# Designing a minibinder for a DUF2262 domain-containing protein

The target is a DUF2262 domain-containing protein from Planctomycetaceae.

Target sequence: MIDQDPTANLPLDEAFEKNGLQLRYPGFWQLEYTEEGETSSVTILTETTAFWMVSIVPGTATADEVLDAALESYQEEYDEFDVYERKMDKSNSWMTQELEVVCHDLITNVALNAIELEECSLFVLYQGEDADLDEKRSTFDVITGSLRVIPEEIGG

Starting binder: MEEKSRREEIKEEIREALEDVEEVSESTGKKFKKYVEKSSEGSLLSLFRALGIFLQVILPVKIGGNEELEELVEKVKRLVELLKELLREER

Backbone model:
């Protein structure tokens, strides 16, 4: 945290490539890849409560449908939450929605992000306690911006 | 006292629930086991990560209806409910 310049991008000095999914991330964070049936996901764990995750959502789900499903999951699992306005970034087509959830006096900030691609959608999650997520958010945005899906490698 | 006994009972159920998850998905089970074991030492960081990772399992089923993942979702959902209960007892 203190070792990082908040006004400069963190070096994304590591690359991950698997099954058509590509991204870059800071090498001192831990990356975990999970594949269950038709779902693939990558989790990047920081040294704080904050983490970043992407899931490949196969099929024709829209970004709205992806965010609706994610939001519904939070509402089913948590009794106290504040949901903020869903927005679409005009420059890159990511749809975003933020929420706050409370679990046993712990307040967790959540950023839901989804984008519709040709043969799949991507769901990206940022989660962490208020200060931790604020600290990591700019780097998480850069990681999200590095995401690429190579459809020809998935199947033609 | 009864609350301590209840806490130990919940921890035992969590151990069993973790084994049920791992039987269905070794990779998912190992992930949760790592984070839950650390949280039983009082590390809420690991518990937050476990709860957040739960969405990686549920979201594809809610959107795509993957039948093979439905059993995994059931086992993970039980684990999450036990984790929420444990958080309540530790606060």
């Amino acid at each position: 945290m203190i070792d990082q310049d908040p006004t400069a991008n963190l070096p994304l000095d590591e690359a991950f490539e698997k099954n058509g999914l590509q991204l870059r991330y800071p090498g001192f964070w831990q990356l975990e890849y999970t594949e269950e049936g038709e779902t693939s996901s990558v989790t990047i764990l920081t040294e704080t409560t904050a983490f970043w995750m992407v899931s490949i959502v196969p099929g024709t789900a829209t970004a709205d449908e992806v965010l609706d499903a994610a939001l519904e999951s939070y509402q089913e699992e948590y009794d106290e939450f504040d949901v903020y306005e869903r927005k679409m970034d005009k420059s890159n087509s990511w749809m975003t929605q933020e929420l706050e959830v409370v679990c046993h006096d712990l307040i967790t900030n959540v950023a839901l992000n989804a984008i519709e691609l040709e043969e799949c959608s991507l769901f990206v999650l940022y989660q962490g306690e208020d200060a931790d997520l604020d600290e990591k958010r700019s780097t998480f945005d850069v990681i999200t911006g590095s995401l690429r899906v190579i459809p020809e490698e998935i199947g033609g | 006292m009864e609350e301590k006994s209840r806490r130990e009972e919940i921890k035992e159920e969590i151990r069993e629930a973790l084994e049920d998850v791992e039987e269905v998905s070794e990779s998912t089970g190992k992930k949760f086991k790592k984070y839950v074991e650390k949280s039983s030492e009082g590390s809420l960081l690991s518990l937050f990560r476990a709860l957040g990772i739960f969405l990686q399992v549920i979201l594809p089923v809610k959107i795509g209806g993957n039948e093979e993942l439905e059993e995994l979702v059931e086992k993970v959902k039980r684990l999450v409910e036990l984790l929420k209960e444990l958080l309540r007892e530790e606060r």

All structures and outcomes here are computed rather than measured, and real binding may differ.

## Leu55 to Ile, Pro60 to Lys, Lys84 to Arg

The starting binder, the first baseline, has no reliable placement on the target. With Ile55, Lys60 and Arg84, it ranks about the same and remains unplaced, so the baseline stands.

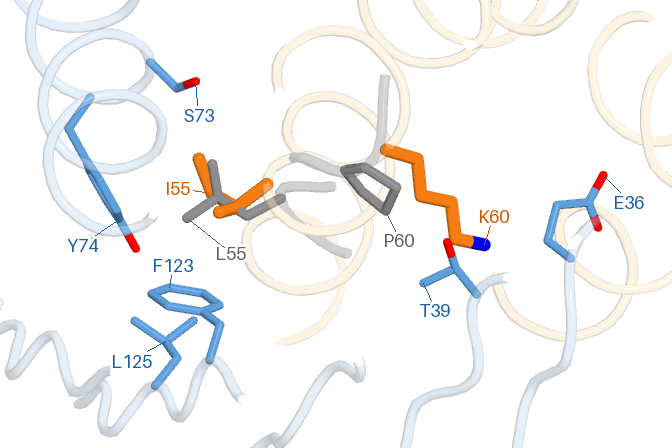
Leu55 to Ile and Pro60 to Lys (old gray, new orange), with target Thr39, Tyr74 and Phe123 (blue). Dashes in these pictures mark polar contacts in a single prediction; a bond that most other predictions lack is treated as absent in the text.

## Lys62 to Phe, Arg88 to Asp

Two positive binder residues without defined contacts, in helices 3 and 4, become aromatic and acidic respectively. The variant ranks lower, and its placement is too uncertain to explain why.

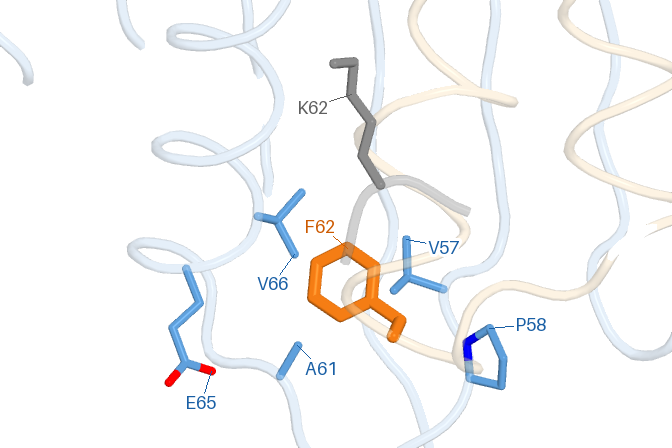
Lys62 to Phe, old binder overlaid on the new pose, with target Val57 and Val66.

## Leu44 to Tyr, Phe48 to Tyr

Tyrosines replace two nonpolar helix 3 residues with no established partners. Computed binding goes down, again without a dependable interface to interpret.

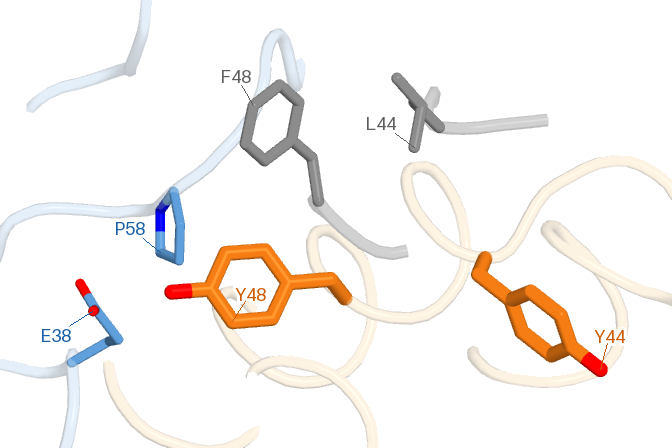
Leu44 to Tyr and Phe48 to Tyr, old binder overlaid, with target Glu38 and Pro58.

## Tyr35 to Arg, Leu55 to Gln, Pro60 to Val

The still unplaced binder takes one replacement in helix 2 and two in helix 3. It comes out ahead in the prediction and becomes the baseline.

An interface emerges: Arg35 forms a salt bridge with target Glu32, Gln55 hydrogen-bonds to target Tyr78, and Val60 meets target Thr39 and Met53. Removing proline may also steady the helix, though no replacement is tested alone.

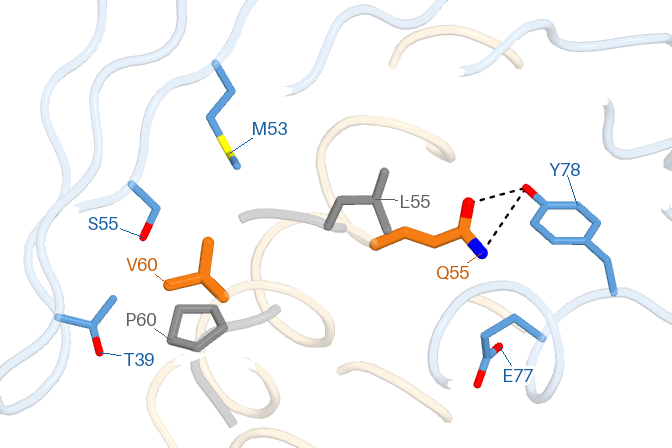
Leu55 to Gln and Pro60 to Val, old binder overlaid, with target Thr39, Met53 and Tyr78.

## Leu45 to Thr

Binder Leu45, resting against target Thr49, becomes threonine. Computed binding goes up sharply, and this variant is the new baseline. Thr45 touches both Thr48 and Thr49 of the target, suggesting that a short, partly polar side chain suits this loop. Elsewhere, binder Asn66 gains a hydrogen bond to the target's Glu38 backbone.

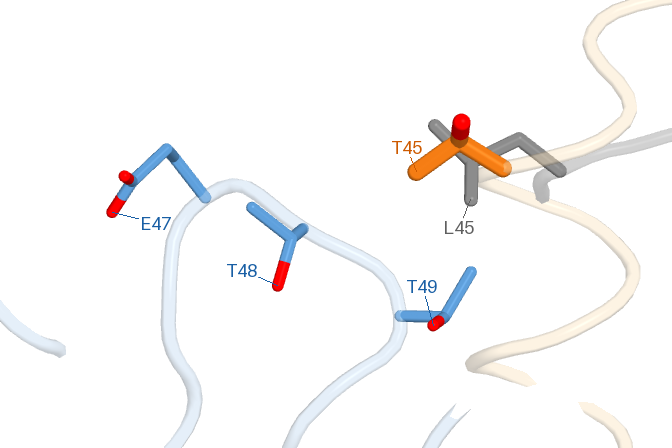
Leu45 to Thr, with target Glu47, Thr48 and Thr49.

## Gly52 to Ala, Lys84 to Arg

Binder Gly52 grazes target Phe51 and Gln127, while Lys84 hydrogen-bonds to the target's Glu77 backbone and lies against its Tyr78 and Cys103. With both enlarged, the variant ranks far lower. Ala52 meets target Phe51, and Arg84 shifts to target His104 and a salt bridge with Glu77. Crowding at position 52 or the lost lysine contacts could be responsible.

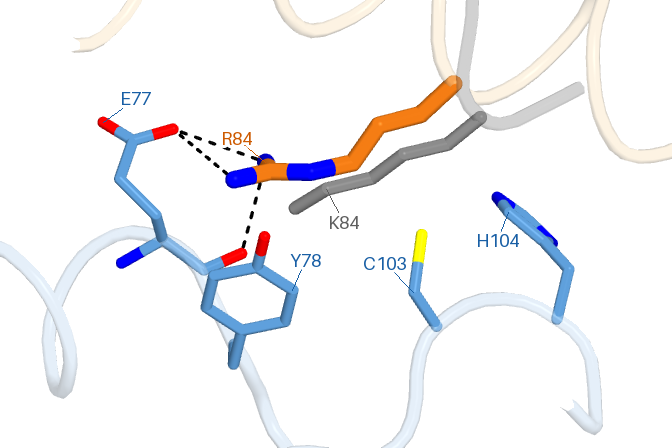
Lys84 to Arg, with target Glu77, Tyr78, Cys103 and His104.

## Ile63 to Met, Lys77 to His, Glu85 to Gln

Binder Ile63 sits against target Val57, Ala70 and Phe123, Lys77 pairs with target Glu76 and Glu77, and Glu85 skims target His104. Replacing all three puts the variant far behind in the prediction. Met63 adds target Val66, Gln85 has no steady partner, and His77 trades two salt bridges for a hydrogen bond, a plausible cost beside an acidic helix.

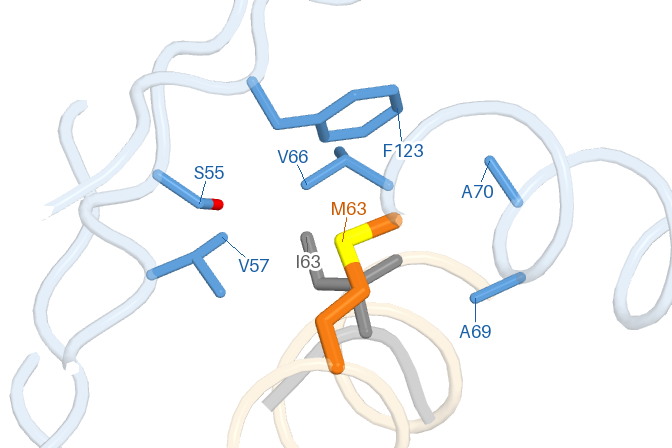
Ile63 to Met, with target Val57, Val66, Ala70 and Phe123.

## Lys31 to Tyr, Lys38 to Met, Lys84 to Asp

Three binder lysines change: Lys31 touches target Thr34, Lys38 brushes target Gln30, and Lys84 contacts target Glu77, Tyr78 and Cys103. Computed binding falls steeply. Tyr31 adds target Glu32, Met38 lacks a steady partner, and Asp84 touches only target His104. Shedding positive charge probably suits this acidic target poorly.

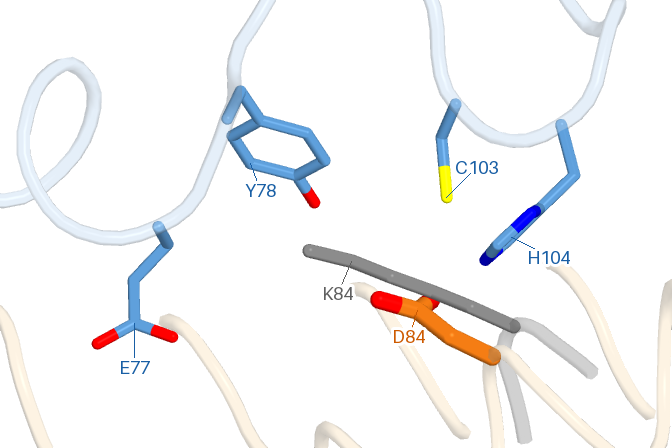
Lys84 to Asp, with target Glu77, Tyr78, Cys103 and His104.

## Arg35 to Tyr, Gln55 to Leu

Arg35, paired with target Glu32, and Gln55, hydrogen-bonded to target Tyr78, revert to their starting identities. The variant ranks much lower. Tyr35 offers that glutamate a hydrogen bond instead of a salt bridge, and Leu55 touches target Tyr78 without bonding. At least one of the original polar interactions likely matters.

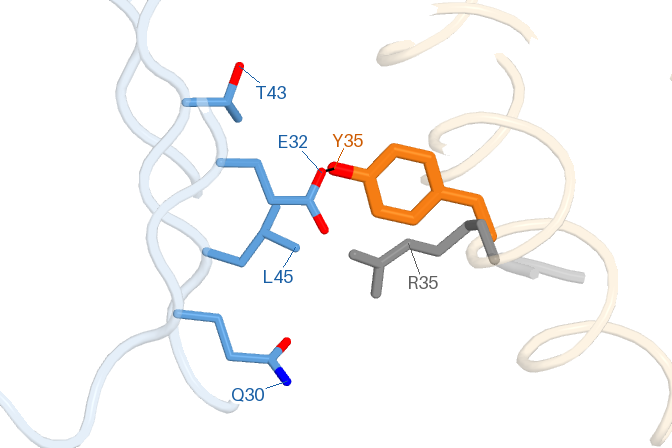
Arg35 to Tyr, with target Glu32 and Leu45.

## Leu51 to Gln, Leu59 to Ala

Binder Leu51 only grazes target Tyr78, whereas Leu59 nestles among target Ala70, Tyr74 and Phe123. Without these leucines, computed binding drops sharply and the binder loses its reliable placement. Alanine may leave the hydrophobic patch underfilled, although Gln51 could contribute.

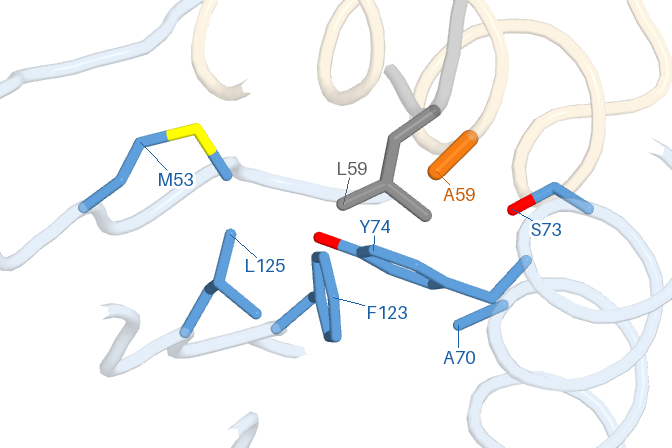
Leu59 to Ala, with target Ala70, Tyr74 and Phe123.

## Thr45 to Asp, Phe48 to Trp

Binder Thr45 touches target Thr48 and Thr49, and Phe48 spans target Thr49, Leu106, Thr108, Gly128 and Glu129. The double replacement comes out behind in the prediction. Asp45 approaches target Glu129 and Asp132, probably meeting repulsion, while Trp48 retains only target Leu106 and Thr108.

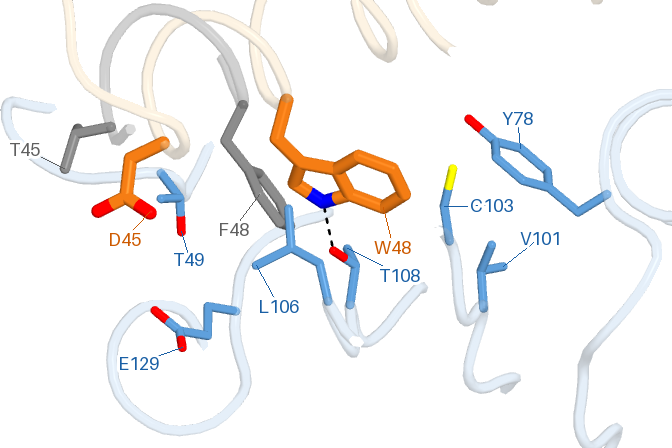
Thr45 to Asp and Phe48 to Trp, with target Thr49, Leu106, Thr108 and Glu129.

## Lys31 to Phe

Phenylalanine replaces binder Lys31, which leans on target Thr34. The variant ranks far lower. Phe31 touches target Glu32 and Thr34, but binder Arg35 loses its salt bridge. Although binder Lys34 takes over that pairing, an aromatic ring seems ill suited to this polar strand.

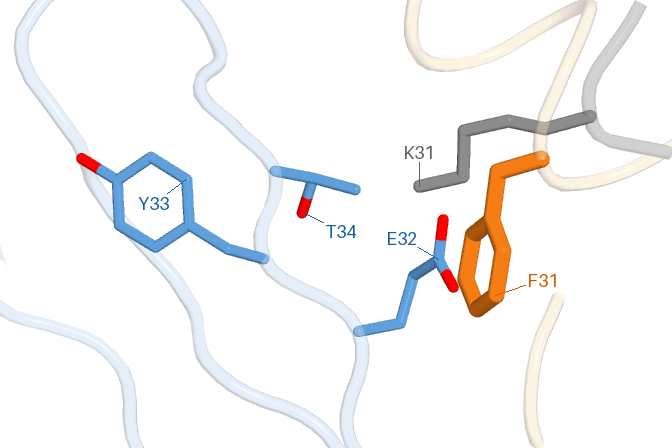
Lys31 to Phe, with target Glu32, Tyr33 and Thr34.

## Thr45 to Pro, Gln55 to Phe

Thr45, on the target's threonine pair, becomes proline, and Gln55, bonded to target Tyr78, becomes phenylalanine. Computed binding goes down. Pro45 scarcely reaches target Thr49, while Phe55 spreads over target Ser73, Tyr74, Glu77 and Tyr78. The wider coverage apparently cannot offset the lost loop contact and hydrogen bond.

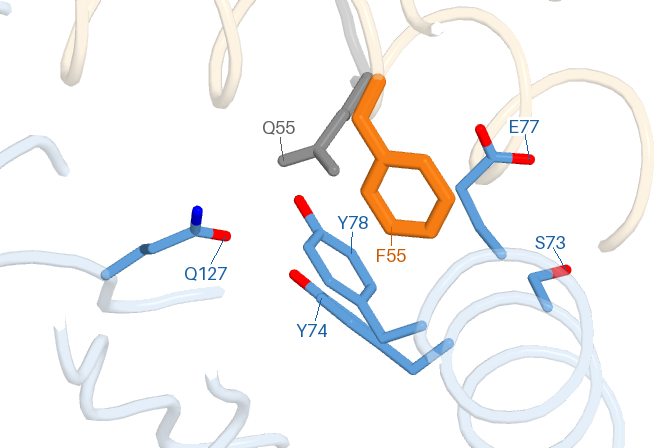
Gln55 to Phe, with target Ser73, Tyr74, Glu77 and Tyr78.

## Thr45 to Asn

Binder Thr45, against target Thr48 and Thr49, now changes alone to asparagine. This variant falls far behind in the prediction. Asn45 keeps only target Thr49, suggesting that polarity is insufficient without threonine's compact, branched shape.

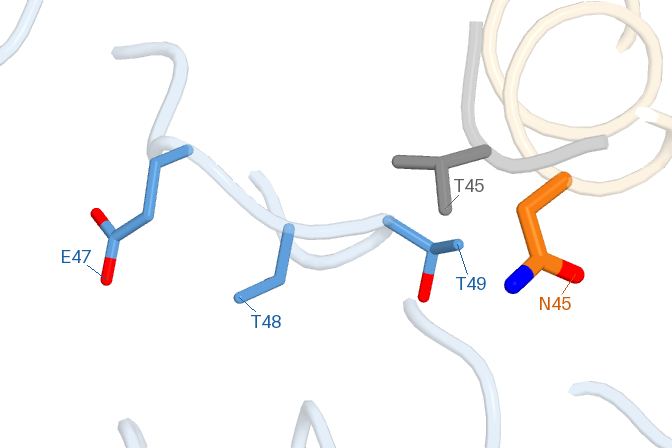
Thr45 to Asn, with target Glu47, Thr48 and Thr49.

## Thr45 to Ile, Asn66 to Gln, Arg91 to Gln

Thr45, on the same threonine pair, changes alongside two binder loop residues: Asn66, bonded to target Glu38 and Thr39, and Arg91, contacting target His104 and Leu106. The result ranks lower. Gln66 adds a bond to the target's Glu36 backbone, but Ile45 loses target Thr49 and Gln91 loses target Leu106. Either loss may outweigh the gain.

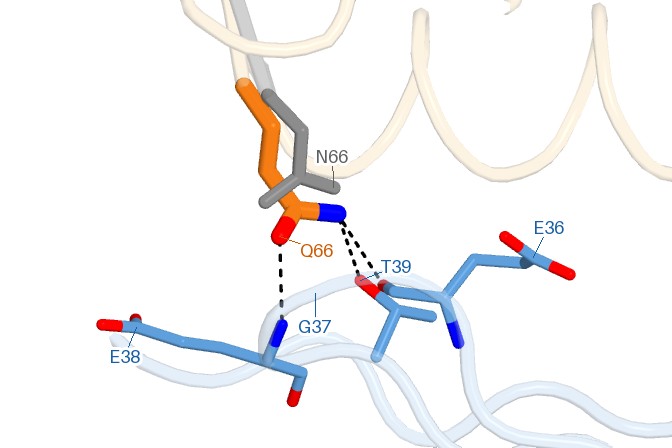
Asn66 to Gln, with target Glu36, Gly37, Glu38 and Thr39.

## Arg49 to Gln, Gln56 to Ala

Binder Arg49 touches target Leu45 and hydrogen-bonds to the target backbone at Glu47 and Thr48; Gln56 contacts target Thr43 and Met53. With both shortened, computed binding goes up, giving a new baseline.

Gln49 bonds to the target backbone at Thr46, Thr48 and Ala50, while binder Ala56 and Ile53 settle against target Phe51. An amide, which both donates and accepts hydrogen bonds, may fit the loop better, and alanine may let the helix sit closer.

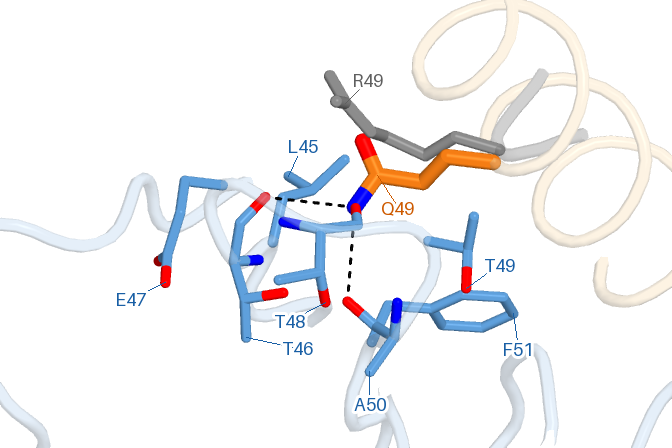
Arg49 to Gln, with target Leu45 through Phe51.

## Gln55 to Arg

In this baseline, Gln55 touches target Tyr78 without a hydrogen bond. Arginine leaves the ranking essentially unchanged and is not carried forward. Arg55 gains a salt bridge to target Glu77, but binder Lys77 loses its bridge to target Glu76, so the effects may cancel.

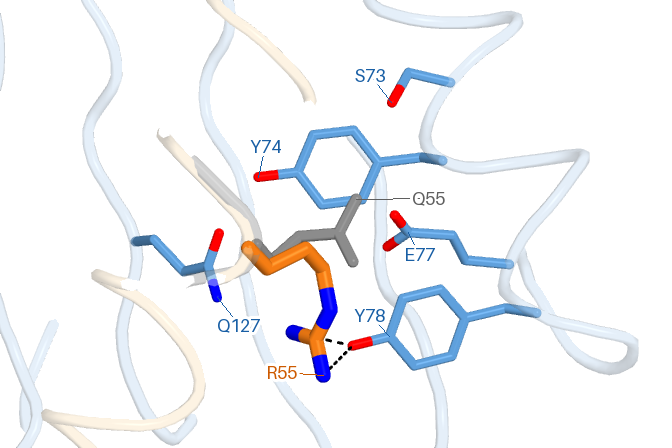
Gln55 to Arg, with target Tyr74, Glu77 and Tyr78.

## Leu59 to Val, Lys62 to His

Binder Leu59 contacts target Ala70, Tyr74, Phe123 and Leu125; Lys62 lies along target Glu72 and Ser73 and pairs with target Glu76. The variant replacing both ranks higher and becomes the baseline.

Val59 exchanges target Leu125 for Ser73, and His62 touches target Ala69 and Ser73 while hydrogen-bonding to target Glu72. The shorter side chains may seat the two helices more snugly, though their separate effects are unknown.

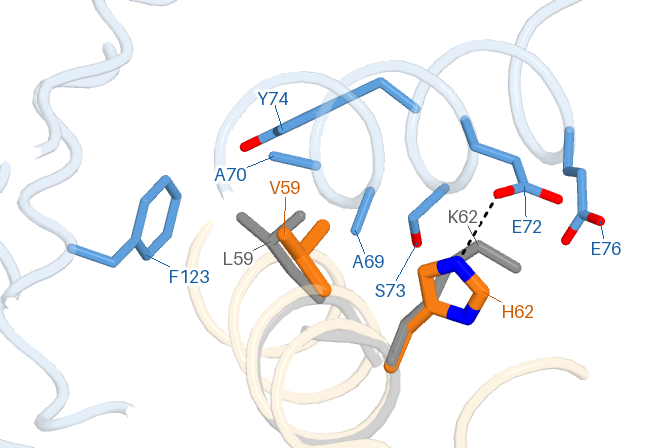
Leu59 to Val and Lys62 to His, with target Ala69, Ala70, Glu72, Tyr74 and Phe123.

## What the target wants from a binder

This last variant is the best overall, ranking far above the start with a confidently predicted interface. It carries forward Arg35, Thr45, Gln49, Gln55, Ala56, Val59, Val60 and His62.

Final binder: MEEKSRREEIKEEIREALEDVEEVSESTGKKFKKRVEKSSEGSLTSLFQALGIFQAVIVVVHIGGNEELEELVEKVKRLVELLKELLREER

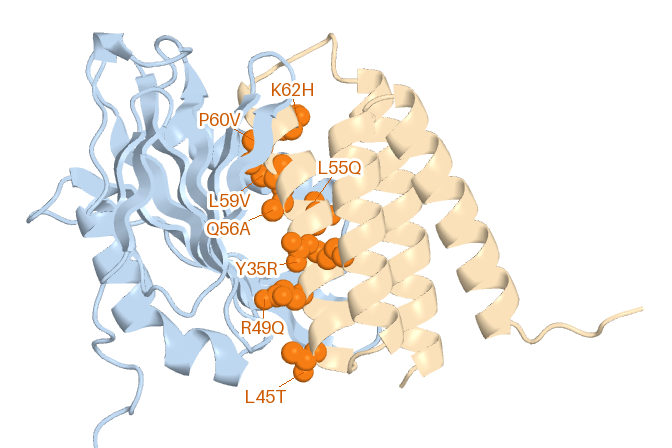
The final complex, target pale blue and binder pale orange, with side chains changed from the start as orange spheres.

The predictions favor an interface carried by binder helix 3. Its nonpolar Ile53, Ala56, Val59, Val60 and Ile63 cover the target patch around Phe51, Met53, Ala70, Tyr74 and Phe123, while Phe48 reaches target Leu106. At binder position 45 they favor threonine, the only residue tried that touches both target Thr48 and Thr49. Glutamine at 49 bonds to that loop's backbone, and glutamine or arginine serves at 55. On the flanks, positive binder residues Arg35, Lys77 and Lys84 engage target Glu32, Glu76 and Glu77.

The predictions most clearly disfavor phenylalanine at binder position 31 and asparagine at 45. Combined replacements also argue, less directly, against acidic residues at 45 or 84, tryptophan at 48, and trimming position 59 to alanine.